# A nanobody on the helical surface of an aldo/keto reductase

The nanobody covers a largely helical surface of a bacterial aldo/keto reductase. A helix rich in aspartate and glutamine runs through the site, with neighbouring helices and a short loop along its sides.

Target sequence: MRSYFIPIFGYLIARRIDSLQPPYSLFWRQVEQDAMPFCVEQNISIIAYSSLAQGLLTGKFGPEHKFQEGDHRSKNKLFNGDNYQRAQQALAQLRPIADRHQCTLAQLSLAWLMSQPQTNAIAGFRNSAQAIDNAQAVEVKLSADELQDIDQIGRLVTDHLDDNPVMWDL

Starting nanobody: QVQLVETGGGLVQPGGSLKLSCAASGSTSSIGVMGWYRQAPGKQRELVATMLSGDRTLSEDSVKGRFTISRDNAKNTVYLQMNSLKPEDTAVYYCNAQGRDALWLRYWGQGTQVTVSS

Co-folded model of the target and the binder:
């Protein structure tokens, strides 16, 4: 399995870089360390992929969900062990905020992500119903307090991840 | 230019209590919420408790019911009341502040040692 991270320094040397396409979501925020400050300074767009953390941020997988053998998500650090349980705790804390806005967890997570500097989400959705649901995320208007709360809730997960920018245990 | 200074660490016996304080100074208008992290020897830094909006709080499950985070906005200070301390609570405790508008910016104090041993 190939890494989804490309060394940021290689792109920084290329003087014609207009955008970066890193993995970026509420549960995976490595781009914020060095790349995002540089992108802000240089007016480089961040085009986030895996913006729903391989579906984890939709809330569709419960605490006791078992992934079938061969499912690539079983190799994702977020879906294994304590990280998965922390993700479930975070999702439970996000749900009242989503309920207040009458939106889905997916919509809430995308709205937070699009509020980050220079950041756009990749629309990797496969059907019209999902595309409509994700497009409606732009209509979710989060207050400054809500953005801070969502950020802190996400850190229940991200502050326990290692510093390795590779999302997969290969 | 934000500086965070922790105080209140020390040596306590199991079952004892400590209250940590963290005062922010400098450009404090750029600070959003503040919280507490800890790092035990050989382990990664982990969240202990943090303030949320509206005086709500978020705590790691292992400290719920024993640790209480609170704030004094007039003093730009956050506190951690630590009760029923256990040897596994031994760590360096760090104050953290998040940027108000730049949520990815995080400020850290130098840490204060808490040691729980008989």
């Amino acid at each position: 399995m190939r890494s989804y991270f490309i060394p940021i320094f290689g792109y920084l040397i290329a003087r014609r870089i207009d955008s970066l396409q890193p993995p970026y979501s509420l549960f995976w925020r490595q781009v914020e360390q060095d790349a995002m400050p540089f992108c802000v300074e240089q007016n480089i767009s961040i085009i986030a992929y895996s913006s729903l953390a391989q579906g984890l941020l939709t809330g569709k997988f419960g605490p006791e969900h078992k992934f079938q053998e061969g499912d690539h998500r079983s190799k994702n650090k977020l879906f294994n062990g304590d990280n998965y349980q922390r993700a479930q705790q975070a999702l439970a804390q996000l749900r009242p905020i989503a309920d207040r806005h009458q939106c889905t967890l997916a919509q809430l997570s995308l709205a937070w992500l699009m509020s980050q500097p220079q950041t756009n989400a990749i629309a990797g959705f496969r059907n019209s119903a999902q595309a409509i649901d994700n497009a409606q995320a732009v209509e979710v208007k989060l207050s400054a307090d809500e953005l801070q709360d969502i950020d802190q809730i996400g850190r229940l997960v991200t502050d326990h991840l290692d510093d390795n920018p590779v999302m997969w245990d290969l | 230019q934000v500086q965070l200074v922790e105080t209140g660490g020390g040596l306590v016996q199991p079952g004892g209590s400590l209250k940590l304080s963290c005062a922010a100074s400098g450009s404090t208008s750029s600070i959003g919420v503040m919280g507490w992290y800890r790092q035990a020897p050989g382990k990664q830094r982990e969240l202990v408790a943090t303030m949320l909006s509206g005086d709500r709080t978020l705590s790691e499950d292992s400290v719920k019911g024993r640790f209480t985070i609170s704030r004094d906005n007039a003093k730009n200070t956050v506190y951690l009341q630590m009760n029923s301390l256990k040897p596994e609570d031994t760590a360096v405790y760090y104050c953290n502040a998040q940027g108000r508008d730049a949520l990815w910016l995080r400020y850290w104090g130098q840490g204060t040692q808490v040691t729980v041993s008989s």

All structures here are models, and the effects on binding are estimated from them without experimental testing. Residues are numbered sequentially along each chain, rather than by an antibody scheme. Each step mutates the template, the best nanobody so far, and is compared with it.

## CDR2 and CDR3 along the central helix

The first step is S53R. In CDR2, Ser53 rests against the target's Asp145 and hydrogen bonds to its Asp149, through both backbone and side chain. The mutant is predicted to bind more weakly. It cannot be placed reliably on the target, but arginine may be too long for this snug position, despite its complementary charge.

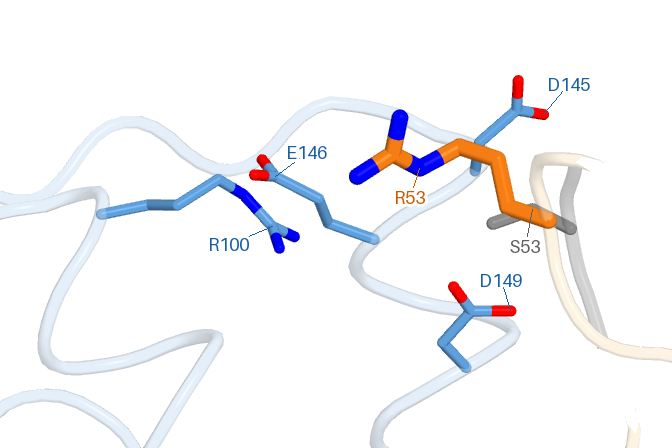
S53R near the target's Asp145, Glu146 and Asp149, with the old side chain gray, the new one orange and target residues blue. Dashes in these pictures mark polar contacts in a single prediction; a bond that most other predictions lack is treated as absent in the text.

R100K changes a CDR3 arginine that only grazes the target's Gln148. Weaker binding is predicted, and the model settles on no dependable arrangement. Lysine keeps the positive charge, so charge alone seems insufficient here.

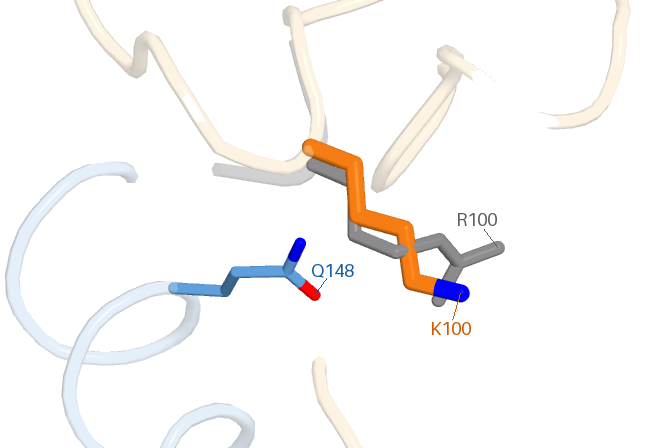
R100K beside the target's Gln148.

S53D replaces the serine that sits against the target's Asp145 and Asp149. This variant is also predicted to bind more weakly, with an uncertain placement. The target's acids probably repel aspartate, and the results with both charges suggest that a small, neutral hydrogen bond donor suits the position.

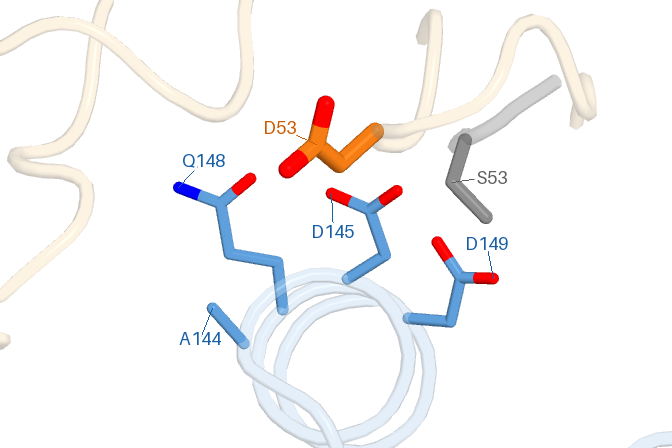
S53D laid onto the template's pose, near the target's Asp145, Gln148 and Asp149.

Next door, L52Q alters a leucine lying against the target's Asp149 and Gln152. Predicted binding is about the same. Glutamine hydrogen bonds to the backbone of Asp149, while the nanobody's Thr50 loses its bond to Gln152, so gain and loss may cancel.

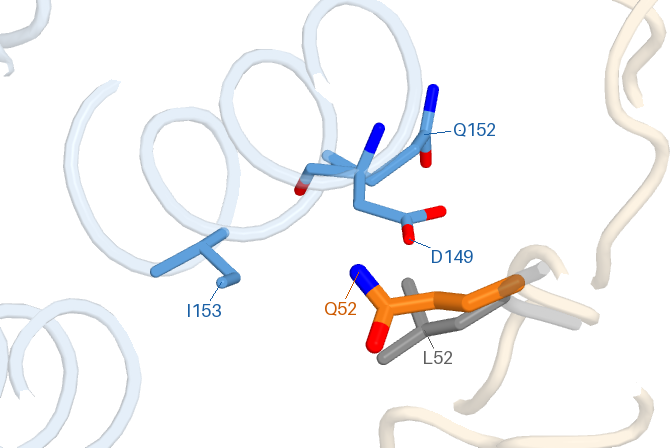
L52Q with the target's Asp149, Gln152 and Ile153.

L52K puts a positive charge in place of that same leucine. Again, the prediction hardly moves. Lysine forms a salt bridge with the target's Asp149, but the nanobody's Val33 and Thr50 lose touch with Gln152, which may offset it. The starting design remains the template.

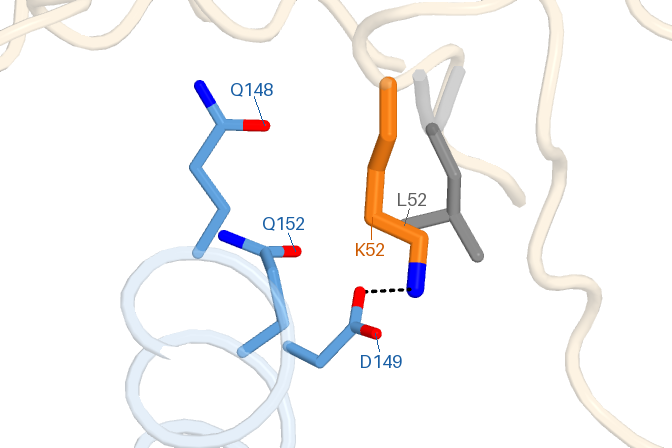
L52K near the target's Gln148, Asp149 and Gln152, with the old binder laid onto the new pose.

## The CDR loops and the flanks of the helix

In CDR1, G32P replaces a glycine that brushes the target's Gln148. The proline variant is expected to bind more weakly, and its position on the target is unresolved. The loop may need a backbone shape that glycine allows and proline's ring forbids.

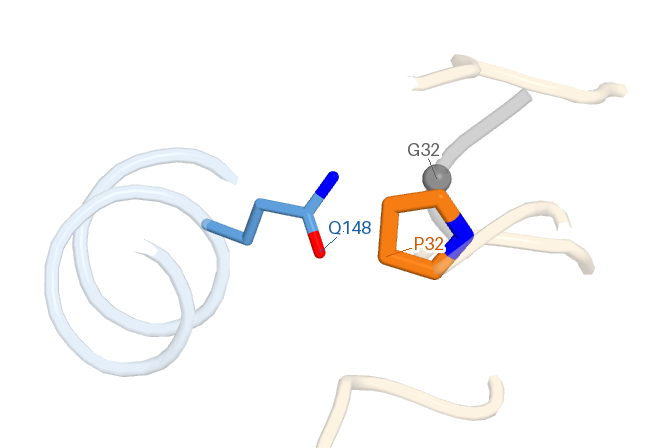
G32P laid onto the template's pose, beside the target's Gln148.

The next step combines V33N and W104L. Val33 in CDR1 touches the target's Gln152, while Trp104 in CDR3 covers a flanking patch formed by its Glu32, Met36 and Pro117. Together the mutations are predicted to tighten binding, and this design becomes the template. Asn33 hydrogen bonds to the target's Asp149, whereas Leu104 keeps only Glu32 of the patch. The polar bond may help, but neither mutation is tested alone, so the credit cannot be divided.

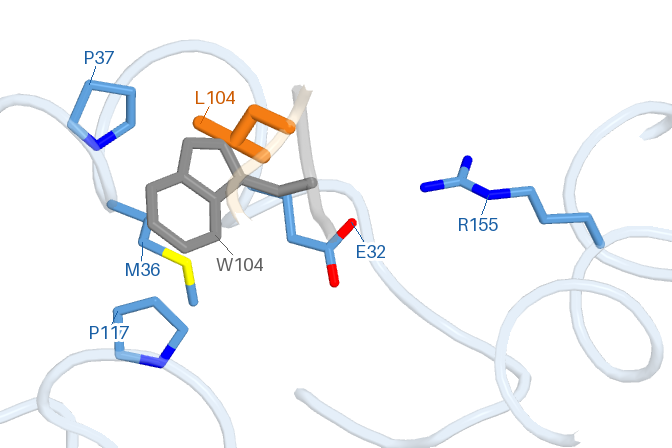
W104L with the target's Glu32, Met36, Pro37, Pro117 and Arg155.

T57L changes a CDR2 threonine with no lasting contact to the target. The mutant is predicted to bind more tightly and is carried forward. Leucine only skims the target's Gln93, while the nanobody's Arg56 trades its salt bridge with Asp149 for a hydrogen bond to the Gln93 backbone. These contacts do not clearly explain the gain.

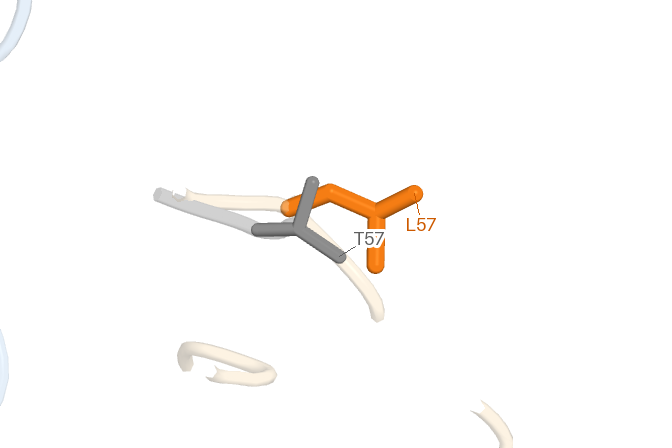
T57L, with no target residue close enough to be drawn.

L104Y replaces a leucine that, in the current template, leans on the target's Asp151. Tighter binding is predicted, and Tyr104 joins the template. Its ring spreads over the target's Glu32, Met36, Pro37 and Pro117. A broad aromatic face probably suits these methionine and proline surfaces, while the hydroxyl tolerates their polar surroundings.

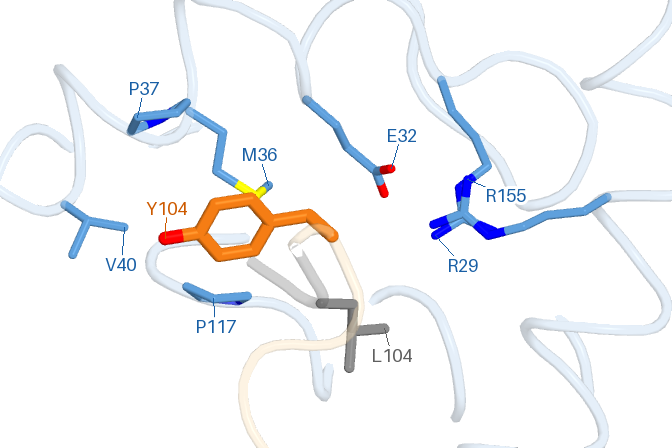
L104Y near the target's Glu32, Met36, Pro37 and Pro117, with the old binder laid onto the new pose.

A102L enlarges a CDR3 alanine that makes no consistent target contact. Predicted binding is essentially unchanged, so the template keeps alanine. Leucine just reaches the target's Pro117, probably burying too little surface to matter.

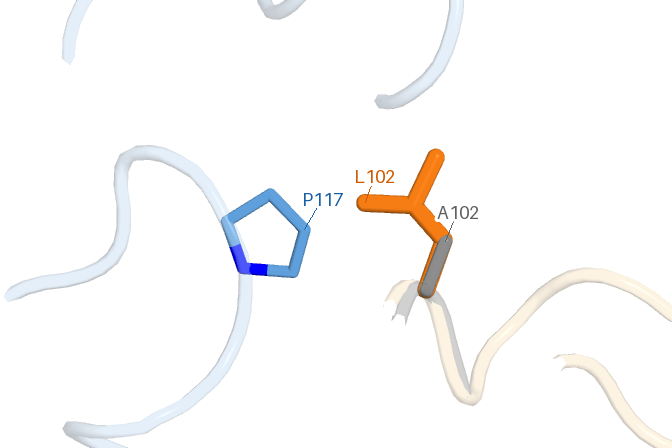
A102L beside the target's Pro117.

## CDR3 between Gln148 and Asp159

L103P and R106H come together. Leu103 lies against the target's Leu147, Gln148 and Asp151, and its backbone hydrogen bonds to Arg155. The nanobody's Arg106 rests on that same arginine, despite their like charges, and forms a salt bridge with Asp159. The double mutant is predicted to bind far more weakly. Pro103 keeps only Gln148, and His106 hydrogen bonds to Asp151 and Arg155 but misses Asp159. The nanobody's Tyr104 also leaves most of its patch. Either mutation, or their combination, could be responsible.

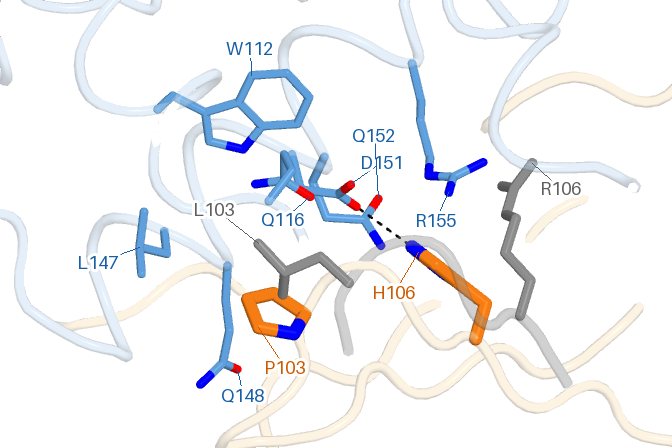
L103P and R106H near the target's Leu147, Gln148, Asp151 and Arg155.

R100T shortens the arginine that lightly touches the target's Gln148. Much weaker binding is predicted, with no trustworthy placement. Since lysine also fares poorly, arginine itself may matter, perhaps by shaping CDR3, although its sparse target contact does not reveal how.

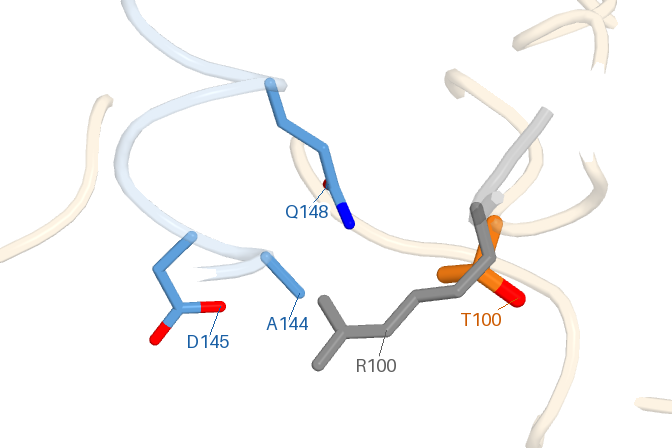
R100T near the target's Ala144, Asp145 and Gln148.

R106N removes the arginine that lies on the target's Arg155 and pairs with its Asp159. This mutant, too, is predicted to bind much more weakly. Asparagine scarcely reaches Arg155, the salt bridge is gone, and the nanobody's Tyr37 loses its own hydrogen bond to Asp159. Holding that aspartate appears to outweigh any repulsion between the arginines.

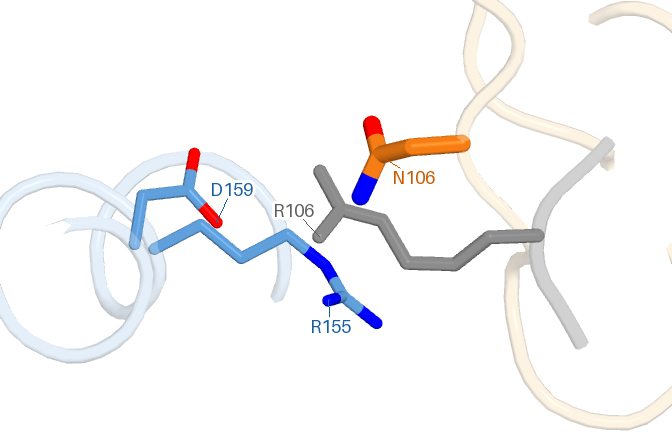
R106N with the target's Arg155 and Asp159.

L103P now appears alone, replacing the leucine that meets the target's Leu147, Gln148, Asp151 and Arg155. It makes little difference to predicted binding and is not kept. Proline retains Gln148 and Asp151, which seems to be enough. The earlier double mutant's decline therefore points to R106H, alone or in concert with proline.

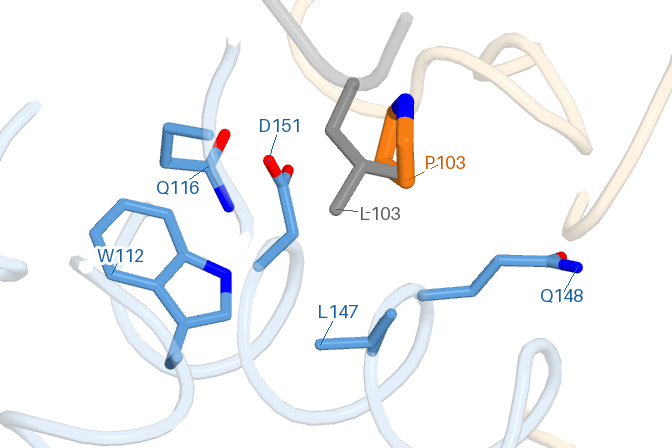
L103P near the target's Leu147, Gln148 and Asp151.

## Around Asp149 and the neighbouring helices

N33R changes the CDR1 asparagine, whose backbone now hydrogen bonds to the target's Gln148. The resulting nanobody is predicted to bind more tightly and becomes the template. Arginine forms salt bridges with the target's Asp145 and Asp149, hydrogen bonds to Gln148 and the Asp145 backbone, and lies along Gln152. Its length and charge likely let it span acids a helical turn apart, although the nanobody's Arg56 gives up Asp149.

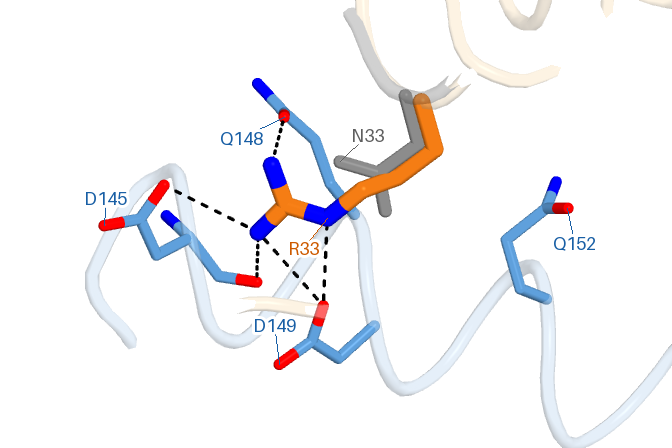
N33R with the target's Asp145, Gln148, Asp149 and Gln152.

Y104T removes the ring covering the target's Glu32, Met36, Pro37 and Pro117. Binding is predicted to weaken. Threonine reaches only Glu32, which supports the idea, suggested by the comparison with leucine, that a smaller side chain leaves this patch underused.

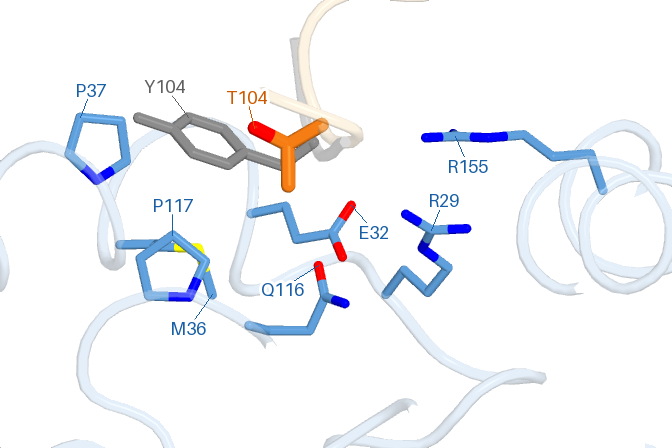
Y104T near the target's Glu32, Met36, Pro37 and Pro117.

L52E replaces the leucine that now sits against the target's Asp149, Gln152 and Ile153. The prediction is for far weaker binding. Glutamate makes only glancing contact with Gln148, and the nanobody's Arg33 loses its hold on Asp145. Glutamine and lysine are tolerated here, albeit in the starting design, so negative charge beside Asp149 is a likelier cause than polarity.

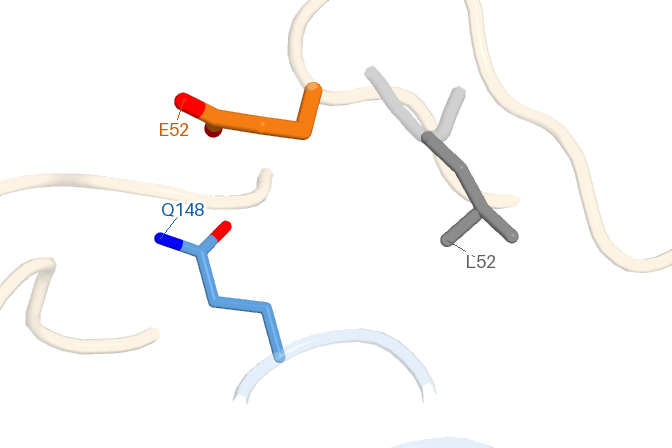
L52E beside the target's Gln148, with the old binder laid onto the new pose.

R56Y changes a CDR2 arginine that hydrogen bonds to the target's Gln93. The variant is predicted to bind about as tightly as the template, which stays as it is. Tyrosine preserves the bond and rests against Gln93, suggesting that this position needs no positive charge in this design.

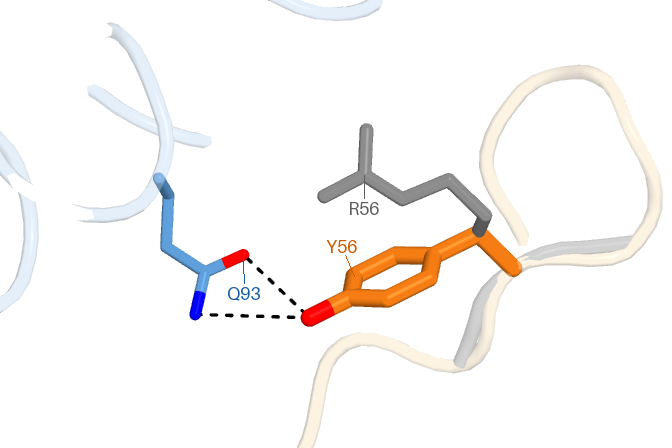
R56Y beside the target's Gln93.

## The interface as a whole

The best design differs from the start by V33R, T57L and W104Y. It is predicted to bind much more tightly, and its interface is modelled with confidence.

Final nanobody: QVQLVETGGGLVQPGGSLKLSCAASGSTSSIGRMGWYRQAPGKQRELVATMLSGDRLLSEDSVKGRFTISRDNAKNTVYLQMNSLKPEDTAVYYCNAQGRDALYLRYWGQGTQVTVSS

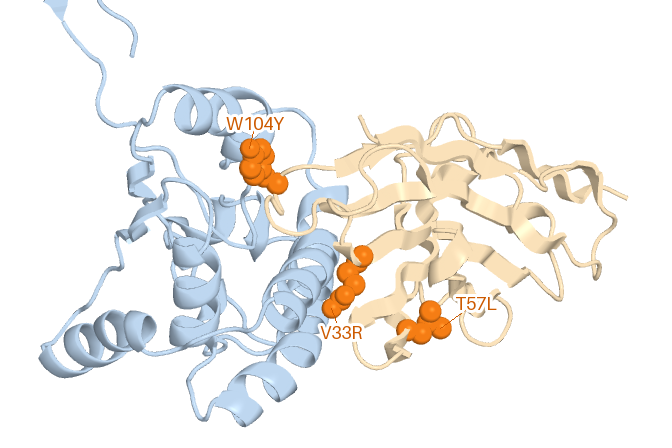
The final complex, with the target pale blue, the nanobody pale orange and side chains that differ from the start as orange spheres.

The predictions favor a binder that engages the acids at both ends of the target's central helix. At one end, the nanobody's Arg33 spans Asp145 and Asp149, with small, neutral Ser53 close beside them. At the other, its Arg106 and Tyr37 hold Asp159. Between these anchors, the nanobody's Leu52, Leu58 and Leu103 cover the helix, while Thr50 and Gln98 supply hydrogen bonds. The target's flanking patch around Met36 and Pro117 favors an aromatic ring at binder position 104.

The models also prefer Gly32, Leu57 and Arg100 in the nanobody, for reasons their contacts leave unclear, and tolerate the changes tried at 56, 102 and 103. They argue against acids at 52 or 53, arginine at 53, proline at 32, a small side chain at 104, and giving up the arginine at either 100 or 106.